A tyrosine on a loop of the target, a protein adenylyltransferase, marks one side of the binding site. Nearby lie strands bearing both nonpolar and acidic side chains, and a helix with two more tyrosines. All structures and outcomes here are predictions, with no binding measurements behind them.

Target sequence: MTERDEVLLVLKREVIGVKDRFGVKRIGLFGSVVRNEANHTSDLDILIEFDPATVSYQKYLDLEKFLQSLFTRPVEIVTTDGVSSYILPAISREVIWI

Starting minibinder, 90 residues: SKRRIQYFSEDLKADPDEDYGKFIKFLKIRLRHSYKYKPKGDEKGEEIIDKIEEKIDELEELYESGEATQEEKDKVVQEILDLLDELANH

Computed backbone of the complex, before any changes:
Amino acid sequence: MTERDEVLLVLKREVIGVKDRFGVKRIGLFGSVVRNEANHTSDLDILIEFDPATVSYQKYLDLEKFLQSLFTRPVEIVTTDGVSSYILPAISREVIWI
Amino acid sequence: SKRRIQYFSEDLKADPDEDYGKFIKFLKIRLRHSYKYKPKGDEKGEEIIDKIEEKIDELEELYESGEATQEEKDKVVQEILDLLDELANH
């Protein structure tokens, strides 16, 4: 089982809870893990689309802490509304939505 | 300020003066992804990204020195935000 498949399994297990607890519309995986270019120390790049009606900085902090608790490697969260339009198209082409 | 909030998300309230480490972390993540995902052959974009990197380093030095005024820090933050807008719109 690849590192990507392991990460996807964990995220799929948690996705309903993440959406409900943190007001998340979509959660996706991108970056070197999706491309199978990662090793066990590579960062996990996670793309989050918050529900704009309920989003808050506290929910972002709580989500970051929760996702980090699921993995031993660093988790990096990028939000769809906070990501630069300069790079969003490239990320969108590779993201795996959970 | 509204510009700082808008940079991270209109609905996310990140203030560098309250959470400097998190603010720098967000900037560095954005910089790394800009290098990694830059469109092929975008030399102007690369130039702007390099300027952003220099300004992030300058900001980090200002905060770590413990001697920078708030005005000095705010000026560099605004310069970074302006460069990010320039990158998005070139």
């Amino acid at each position: 089982m690849t590192e990507r498949d392991e990460v996807l399994l964990v995220l799929k297990r948690e996705v309903i809870g993440v959406k409900d607890r943190f007001g998340v519309k979509r959660i996706g995986l991108f970056g070197s893990v999706v491309r199978n270019e990662a090793n066990h120390t590579s960062d996990l790049d996670i793309l989050i689309e918050f529900d704009p009606a309920t989003v808050s900085y506290q929910k972002y902090l709580d989500l970051e802490k929760f996702l980090q608790s699921l993995f031993t490697r660093p988790v990096e969260i990028v939000t769809t509304d906070g990501v630069s339009s300069y790079i969003l198209p490239a990320i969108s082409r590779e993201v795996i939505w959970i | 300020s509204k510009r700082r909030i808008q940079y991270f998300s209109e609905d996310l309230k990140a203030d560098p003066d309250e959470d400097y480490g998190k603010f720098i972390k967000f900037l560095k993540i954005r910089l790394r992804h800009s290098y990694k995902y830059k469109p092929k052959g975008d030399e102007k974009g690369e130039e702007i990204i390099d300027k952003i990197e220099e300004k992030i380093d300058e900001l980090e030095e200002l905060y770590e020195s413990g001697e920078a005024t708030q005005e000095e820090k705010d000026k560099v933050v605004q310069e970074i935000l302006d460069l990010l807008d320039e990158l998005a719109n070139h």

That loop residue, Tyr86, initially meets several binder side chains, while the binder's second helix runs across the site.

## Candidate 1

Binder loop residue Asp42 hydrogen-bonds to target Tyr86 and rests against it. Mutating aspartate 42 to isoleucine is strongly disfavored by the calculation. No reliable binding geometry emerges, so the cause is uncertain, although an isoleucine side chain cannot supply that hydrogen bond.

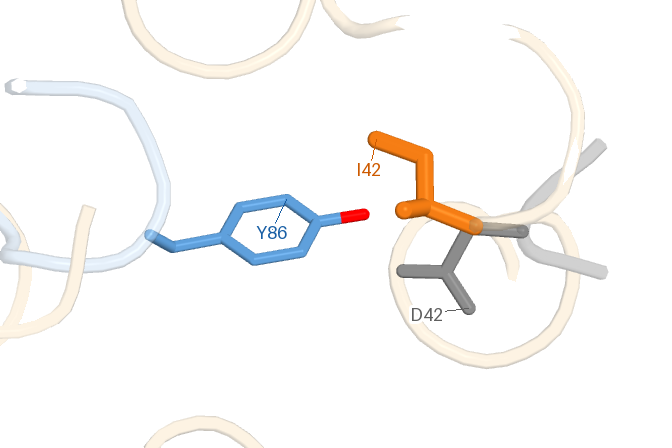
Aspartate 42 to isoleucine, overlaid on the earlier pose beside target Tyr86, with the old side chain gray, the new orange and target residues blue. Only one of the repeated predictions is pictured each time, with dashes for its possible hydrogen bonds; the discussion ignores those that don't recur across predictions.

## Candidate 2

In the binder's second helix, His33 touches target Phe30 and hydrogen-bonds to target Asp45. Changing histidine 33 to methionine improves the modelled interface greatly, making this the current lead. Methionine gives up the hydrogen bond but reaches target Phe30, Glu76, Val78 and Ile87. A flexible, nonpolar chain probably suits this largely hydrophobic patch.

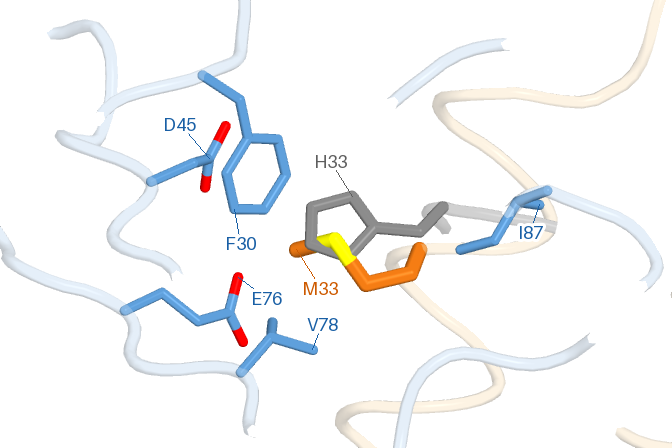
Histidine 33 to methionine among target Phe30, Asp45, Glu76, Val78 and Ile87.

## Candidate 3

Isoleucine 29 to tryptophan is paired with aspartate 42 to phenylalanine. The second-helix isoleucine grazes target Tyr60, Glu76, Ile77 and Val78; the aspartate hydrogen-bonds to target Tyr86. The result is a much poorer predicted binder, which cannot be placed reliably. Either added bulk or the missing hydrogen bond could be responsible.

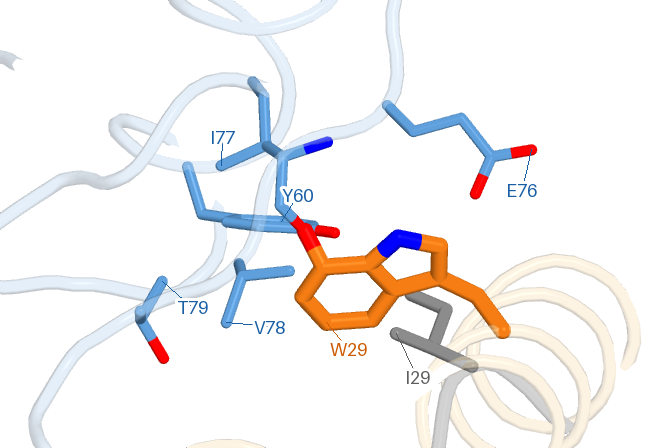
Isoleucine 29 to tryptophan near target Tyr60 and Glu76 through Thr79.

## Candidate 4

Where the binder's first helix begins, arginine 3 to serine and arginine 4 to threonine replace residues lacking any persistent target contact. The calculation favors the pair, and both are carried forward.

The binder shifts. Its Thr4 lies against target Phe50 and Thr79 and forms side-chain and backbone hydrogen bonds to target Asp81, which Ser3 only brushes. Binder Phe8 also gains contact with target Ser56 and Tyr57. Small polar residues may let this helix settle closer, though neither mutation is tested alone.

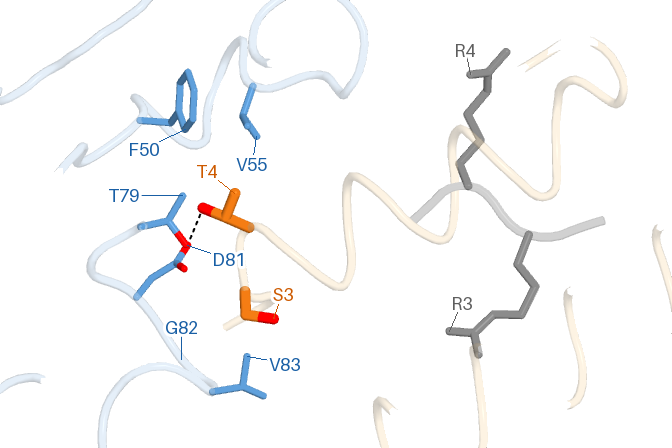
Arginine 3 to serine and arginine 4 to threonine near target Phe50, Thr79 and Asp81, with the old binder overlaid on the new pose.

## Candidate 5

Leucine 12 to tyrosine alters a first-helix contact with target Tyr57, and isoleucine 29 to tyrosine alters a contact with target Glu76. The modelled interface deteriorates sharply. Binder Tyr29 spreads along target Glu76, Ile77 and Val78, but Tyr12 finds no lasting partner. Losing leucine's fit against the aromatic ring may outweigh the added packing.

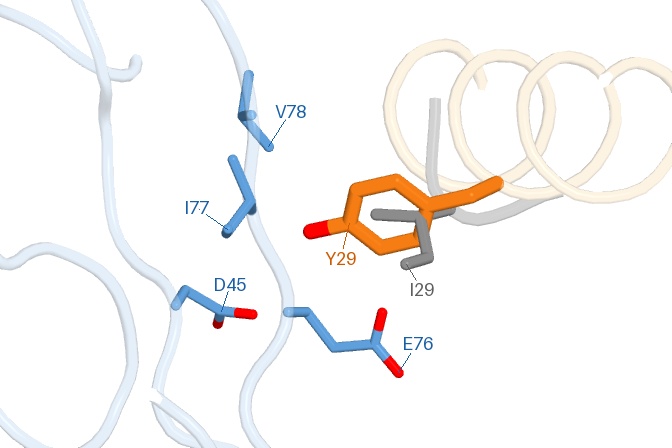
Isoleucine 29 to tyrosine beside target Glu76, Ile77 and Val78.

## Candidate 6

Binder Met33 now rests on target Phe30, Asp45 and Val78. Mutating methionine 33 to phenylalanine makes the design far less likely to bind, by the model. The ring touches the same residues, so the contacts alone offer no explanation. Perhaps it cannot adapt to the surface as methionine does.

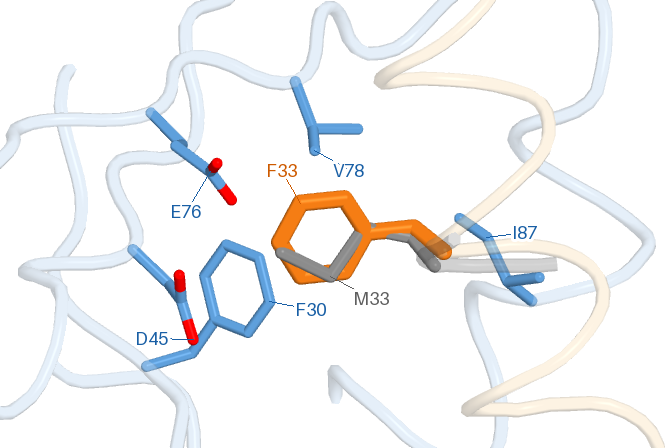
Methionine 33 to phenylalanine against target Phe30, Asp45 and Val78.

## Candidate 7

Tyrosine 7 to tryptophan, in the first helix, accompanies leucine 87 to methionine, in the fourth. The original residues touch target Val55 and Tyr86, respectively. The calculation strongly disfavors this candidate. Both contacts survive, but binder Asp11 loses its hydrogen bond to the backbone of target Tyr57, suggesting a disturbance along the first helix.

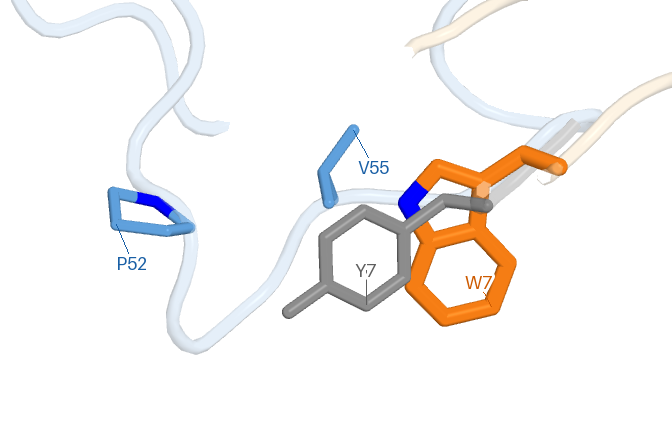
Tyrosine 7 to tryptophan near target Pro52 and Val55.

## Candidate 8

Binder Arg32, in the second helix, forms a salt bridge with target Glu76, and the terminal His90 leans on target Tyr86. With arginine 32 to lysine and histidine 90 to asparagine, predicted binding is essentially unchanged, and the current lead stays. Lysine pairs with target Asp43 as well as Glu76, while asparagine only skims the tyrosine.

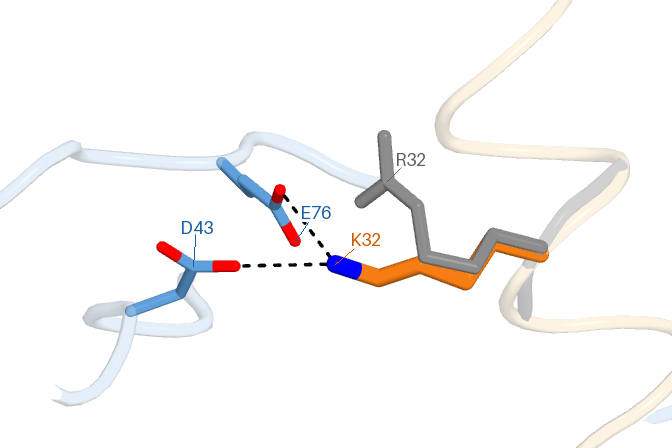
Arginine 32 to lysine with target Asp43 and Glu76.

## Candidate 9

The mutations are arginine 30 to glutamine, in the second helix, and leucine 84 to serine, in the fourth. The arginine touches target Ile87 and hydrogen-bonds to the backbone of target Val83, a residue the leucine also contacts. This is a better predicted binder and becomes the current lead.

Glutamine hydrogen-bonds to the backbone of target Ile77 and Thr79 and lies against target Val78 and Gly82. The new serine makes a backbone hydrogen bond with the target's own Ser84. An amide can both donate and accept hydrogen bonds, which plausibly suits an exposed strand edge, but either mutation may contribute.

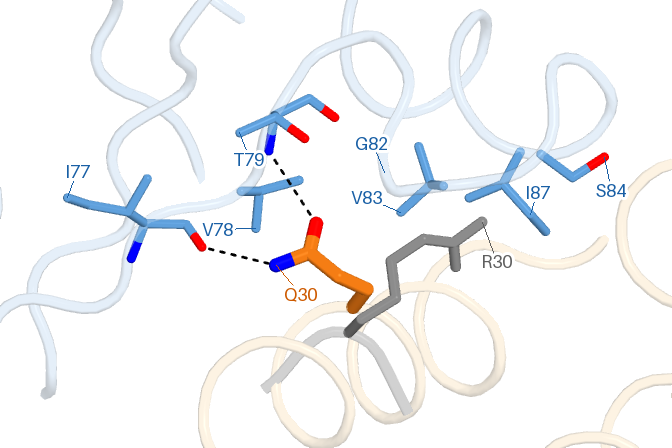
Arginine 30 to glutamine along target Ile77, Val78, Thr79 and Gly82.

## Candidate 10

Aspartate 19 to isoleucine changes a loop residue with a backbone hydrogen bond to target Tyr57; methionine 33 to histidine changes the contact with target Phe30 and Val78. The modelled interface deteriorates. Isoleucine keeps the backbone bond, and histidine regains its bond to target Asp45. As candidate 2 suggests, that polar interaction may be worth less than methionine's fit.

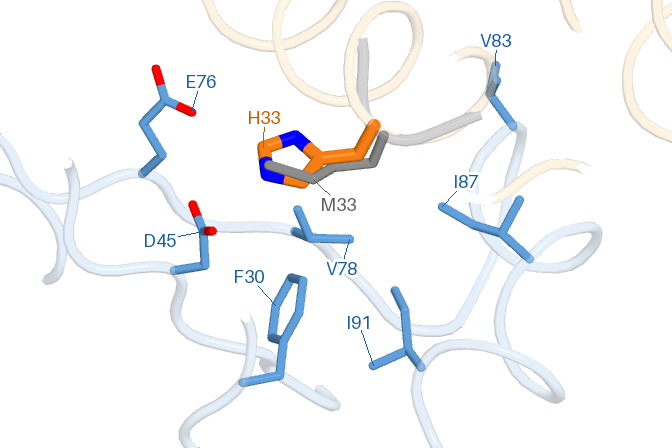
Methionine 33 to histidine among target Phe30, Asp45, Glu76 and Val78.

## Candidate 11

Arginine 32 to lysine now appears alone, at the salt bridge to target Glu76. The calculation has no clear preference, so arginine remains. Lysine again adds target Asp43 as a partner, suggesting that either positive side chain serves this acidic patch.

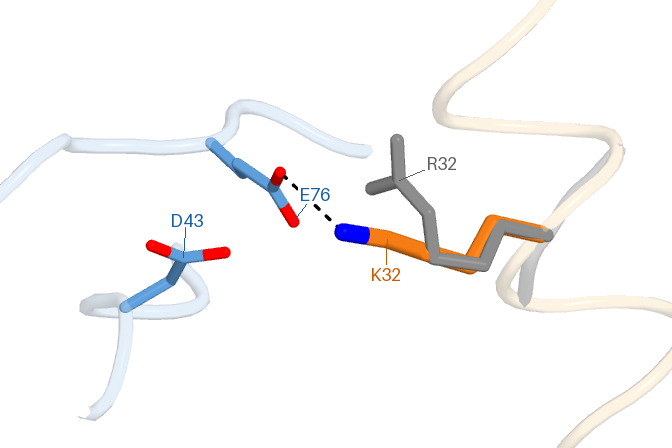
Arginine 32 to lysine beside target Asp43 and Glu76.

## Candidate 12

In the binder's second helix, Phe26 sits against target Tyr60 and Thr79; in the following loop, Lys38 grazes target Ile87. Phenylalanine 26 to proline with lysine 38 to histidine gives a far poorer predicted binder. Histidine reaches target Tyr86, but proline retains only the Tyr60 contact. Proline removes an aromatic surface and a backbone hydrogen-bond donor, so it probably weakens both packing and helix.

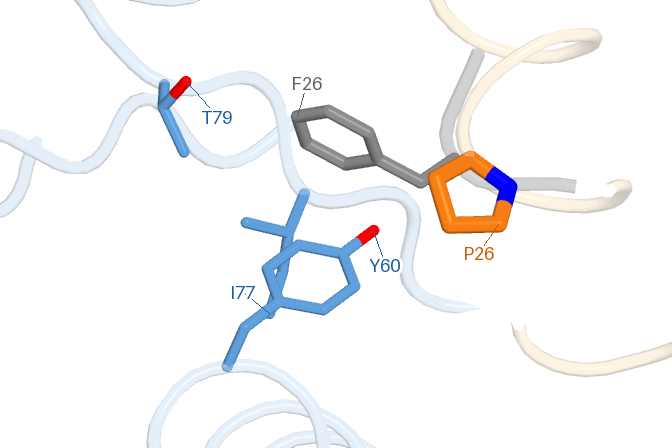
Phenylalanine 26 to proline near target Tyr60, Ile77 and Thr79.

## Candidate 13

Aspartate 11 to glutamate lengthens a first-helix residue that touches target Tyr57 and hydrogen-bonds to its backbone. Serine 34 to isoleucine enlarges a second-helix neighbor of target Ile87. Together they are disfavored by the calculation. Glutamate bonds to the backbone of target Tyr57 and Gln58, and isoleucine adds target Val83. However, binder Gln30 loses contact with target Val78, so the larger residues may displace their neighbors.

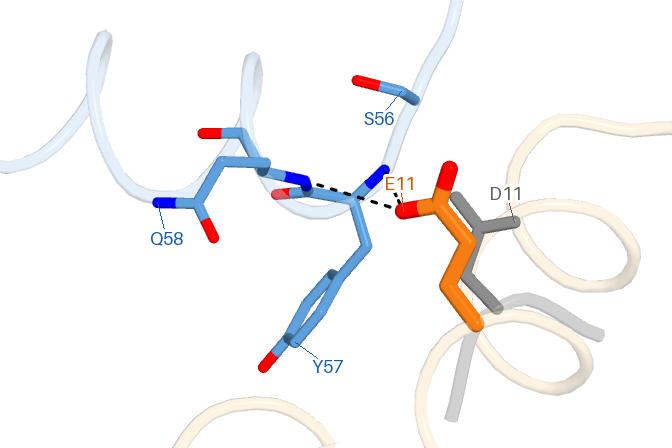
Aspartate 11 to glutamate beside target Ser56, Tyr57 and Gln58.

## Candidate 14

Glutamine 30 to arginine replaces the amide bonded to target Ile77 and Thr79, while lysine 38 to leucine replaces a glancing contact with target Ile87. By the model, this candidate is less likely to bind. Leucine meets target Tyr86 and Ile87, and arginine bonds to the backbone of target Gly82. Losing the strand hydrogen bonds is a plausible cause.

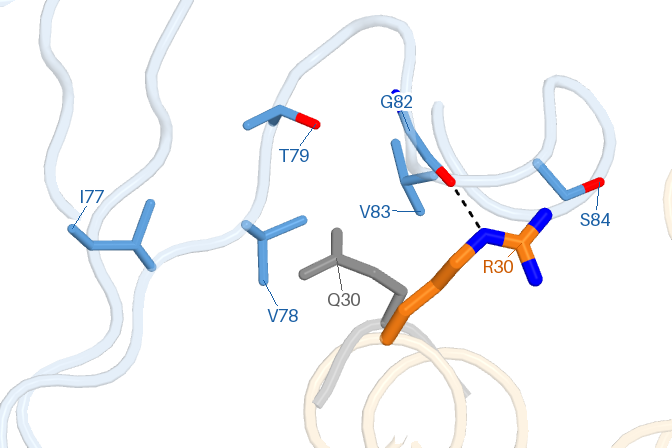
Glutamine 30 to arginine near target Ile77, Thr79 and Gly82.

## Candidate 15

Aspartate 11 to threonine and glutamine 30 to phenylalanine replace residues that hydrogen-bond to the target backbone, the first at Tyr57 and the second at Ile77 and Thr79. The modelled interface deteriorates severely. Threonine hardly reaches target Val55, and phenylalanine rests on target Ser84. Neither preserves those bonds, which likely explains the decline, though their shares cannot be separated.

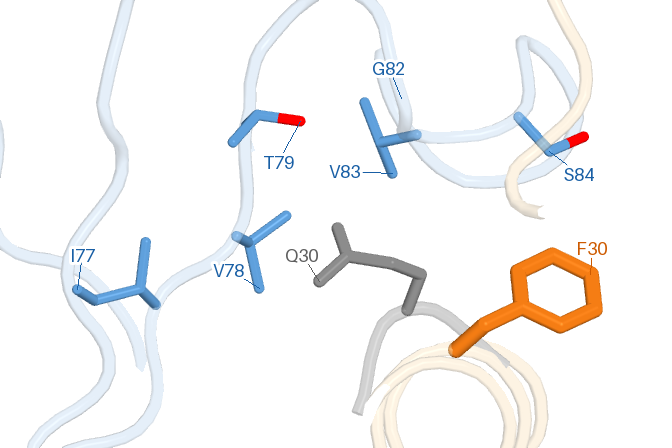
Glutamine 30 to phenylalanine near target Ile77, Thr79 and Ser84.

## Candidate 16

Binder Tyr7 touches target Val55, and binder Leu87 touches target Ser84 and Tyr86. Tyrosine 7 to glutamine with leucine 87 to phenylalanine leaves predicted binding about level, and neither is kept. Those contacts persist and phenylalanine adds target Ile87, perhaps offset by losses elsewhere, including binder Ser34's contact with that residue.

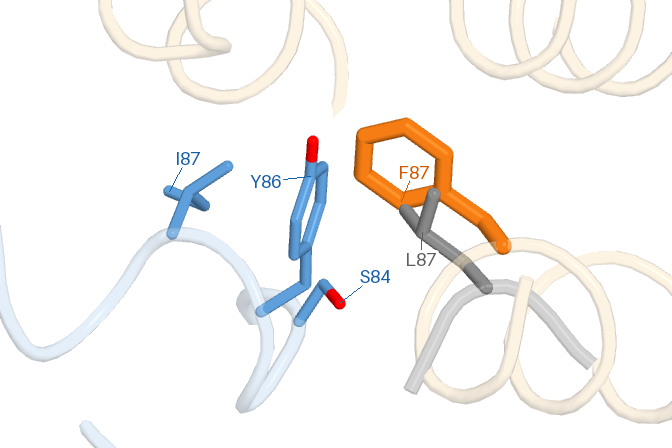
Leucine 87 to phenylalanine against target Ser84, Tyr86 and Ile87.

## What the predictions favor

The best design is candidate 9, a far better predicted binder than the start, with a confidently modelled interface. It carries Ser3, Thr4, Gln30, Met33 and Ser84.

Final sequence: SKSTIQYFSEDLKADPDEDYGKFIKFLKIQLRMSYKYKPKGDEKGEEIIDKIEEKIDELEELYESGEATQEEKDKVVQEILDLSDELANH

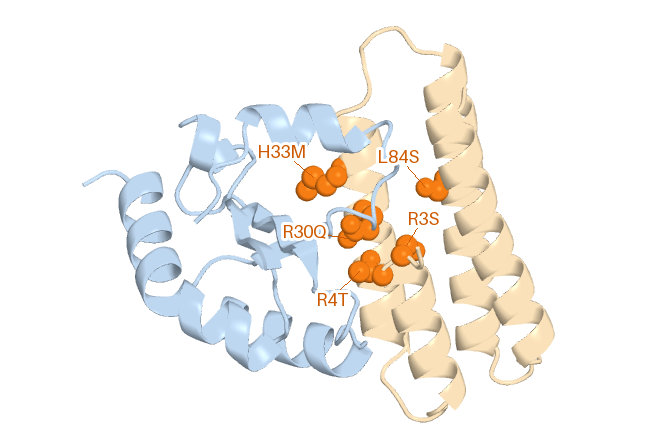
The final complex, with the target pale blue, the binder pale orange and side chains that differ from the start as orange spheres.

The predictions most clearly favor flexible, nonpolar methionine at binder position 33, over target Phe30 and Val78. From paired mutations, they also favor small polar residues at positions 3 and 4 near target Asp81, and glutamine at 30 against the strand backbone, together with serine at 84. Position 32 accepts either arginine or lysine.

The favored binder also keeps Asp11 and Leu12 at target Tyr57, Phe26 at target Tyr60, and Asp42 at target Tyr86. The calculations argue against rings at binder position 33 and hydrophobic replacements at 42 and, less directly, against large aromatics at 29 or 30 and proline within the second helix. Extra contacts alone do not ensure better predicted binding: this target appears to prefer side chains that fit its surface while preserving hydrogen bonds to its backbone.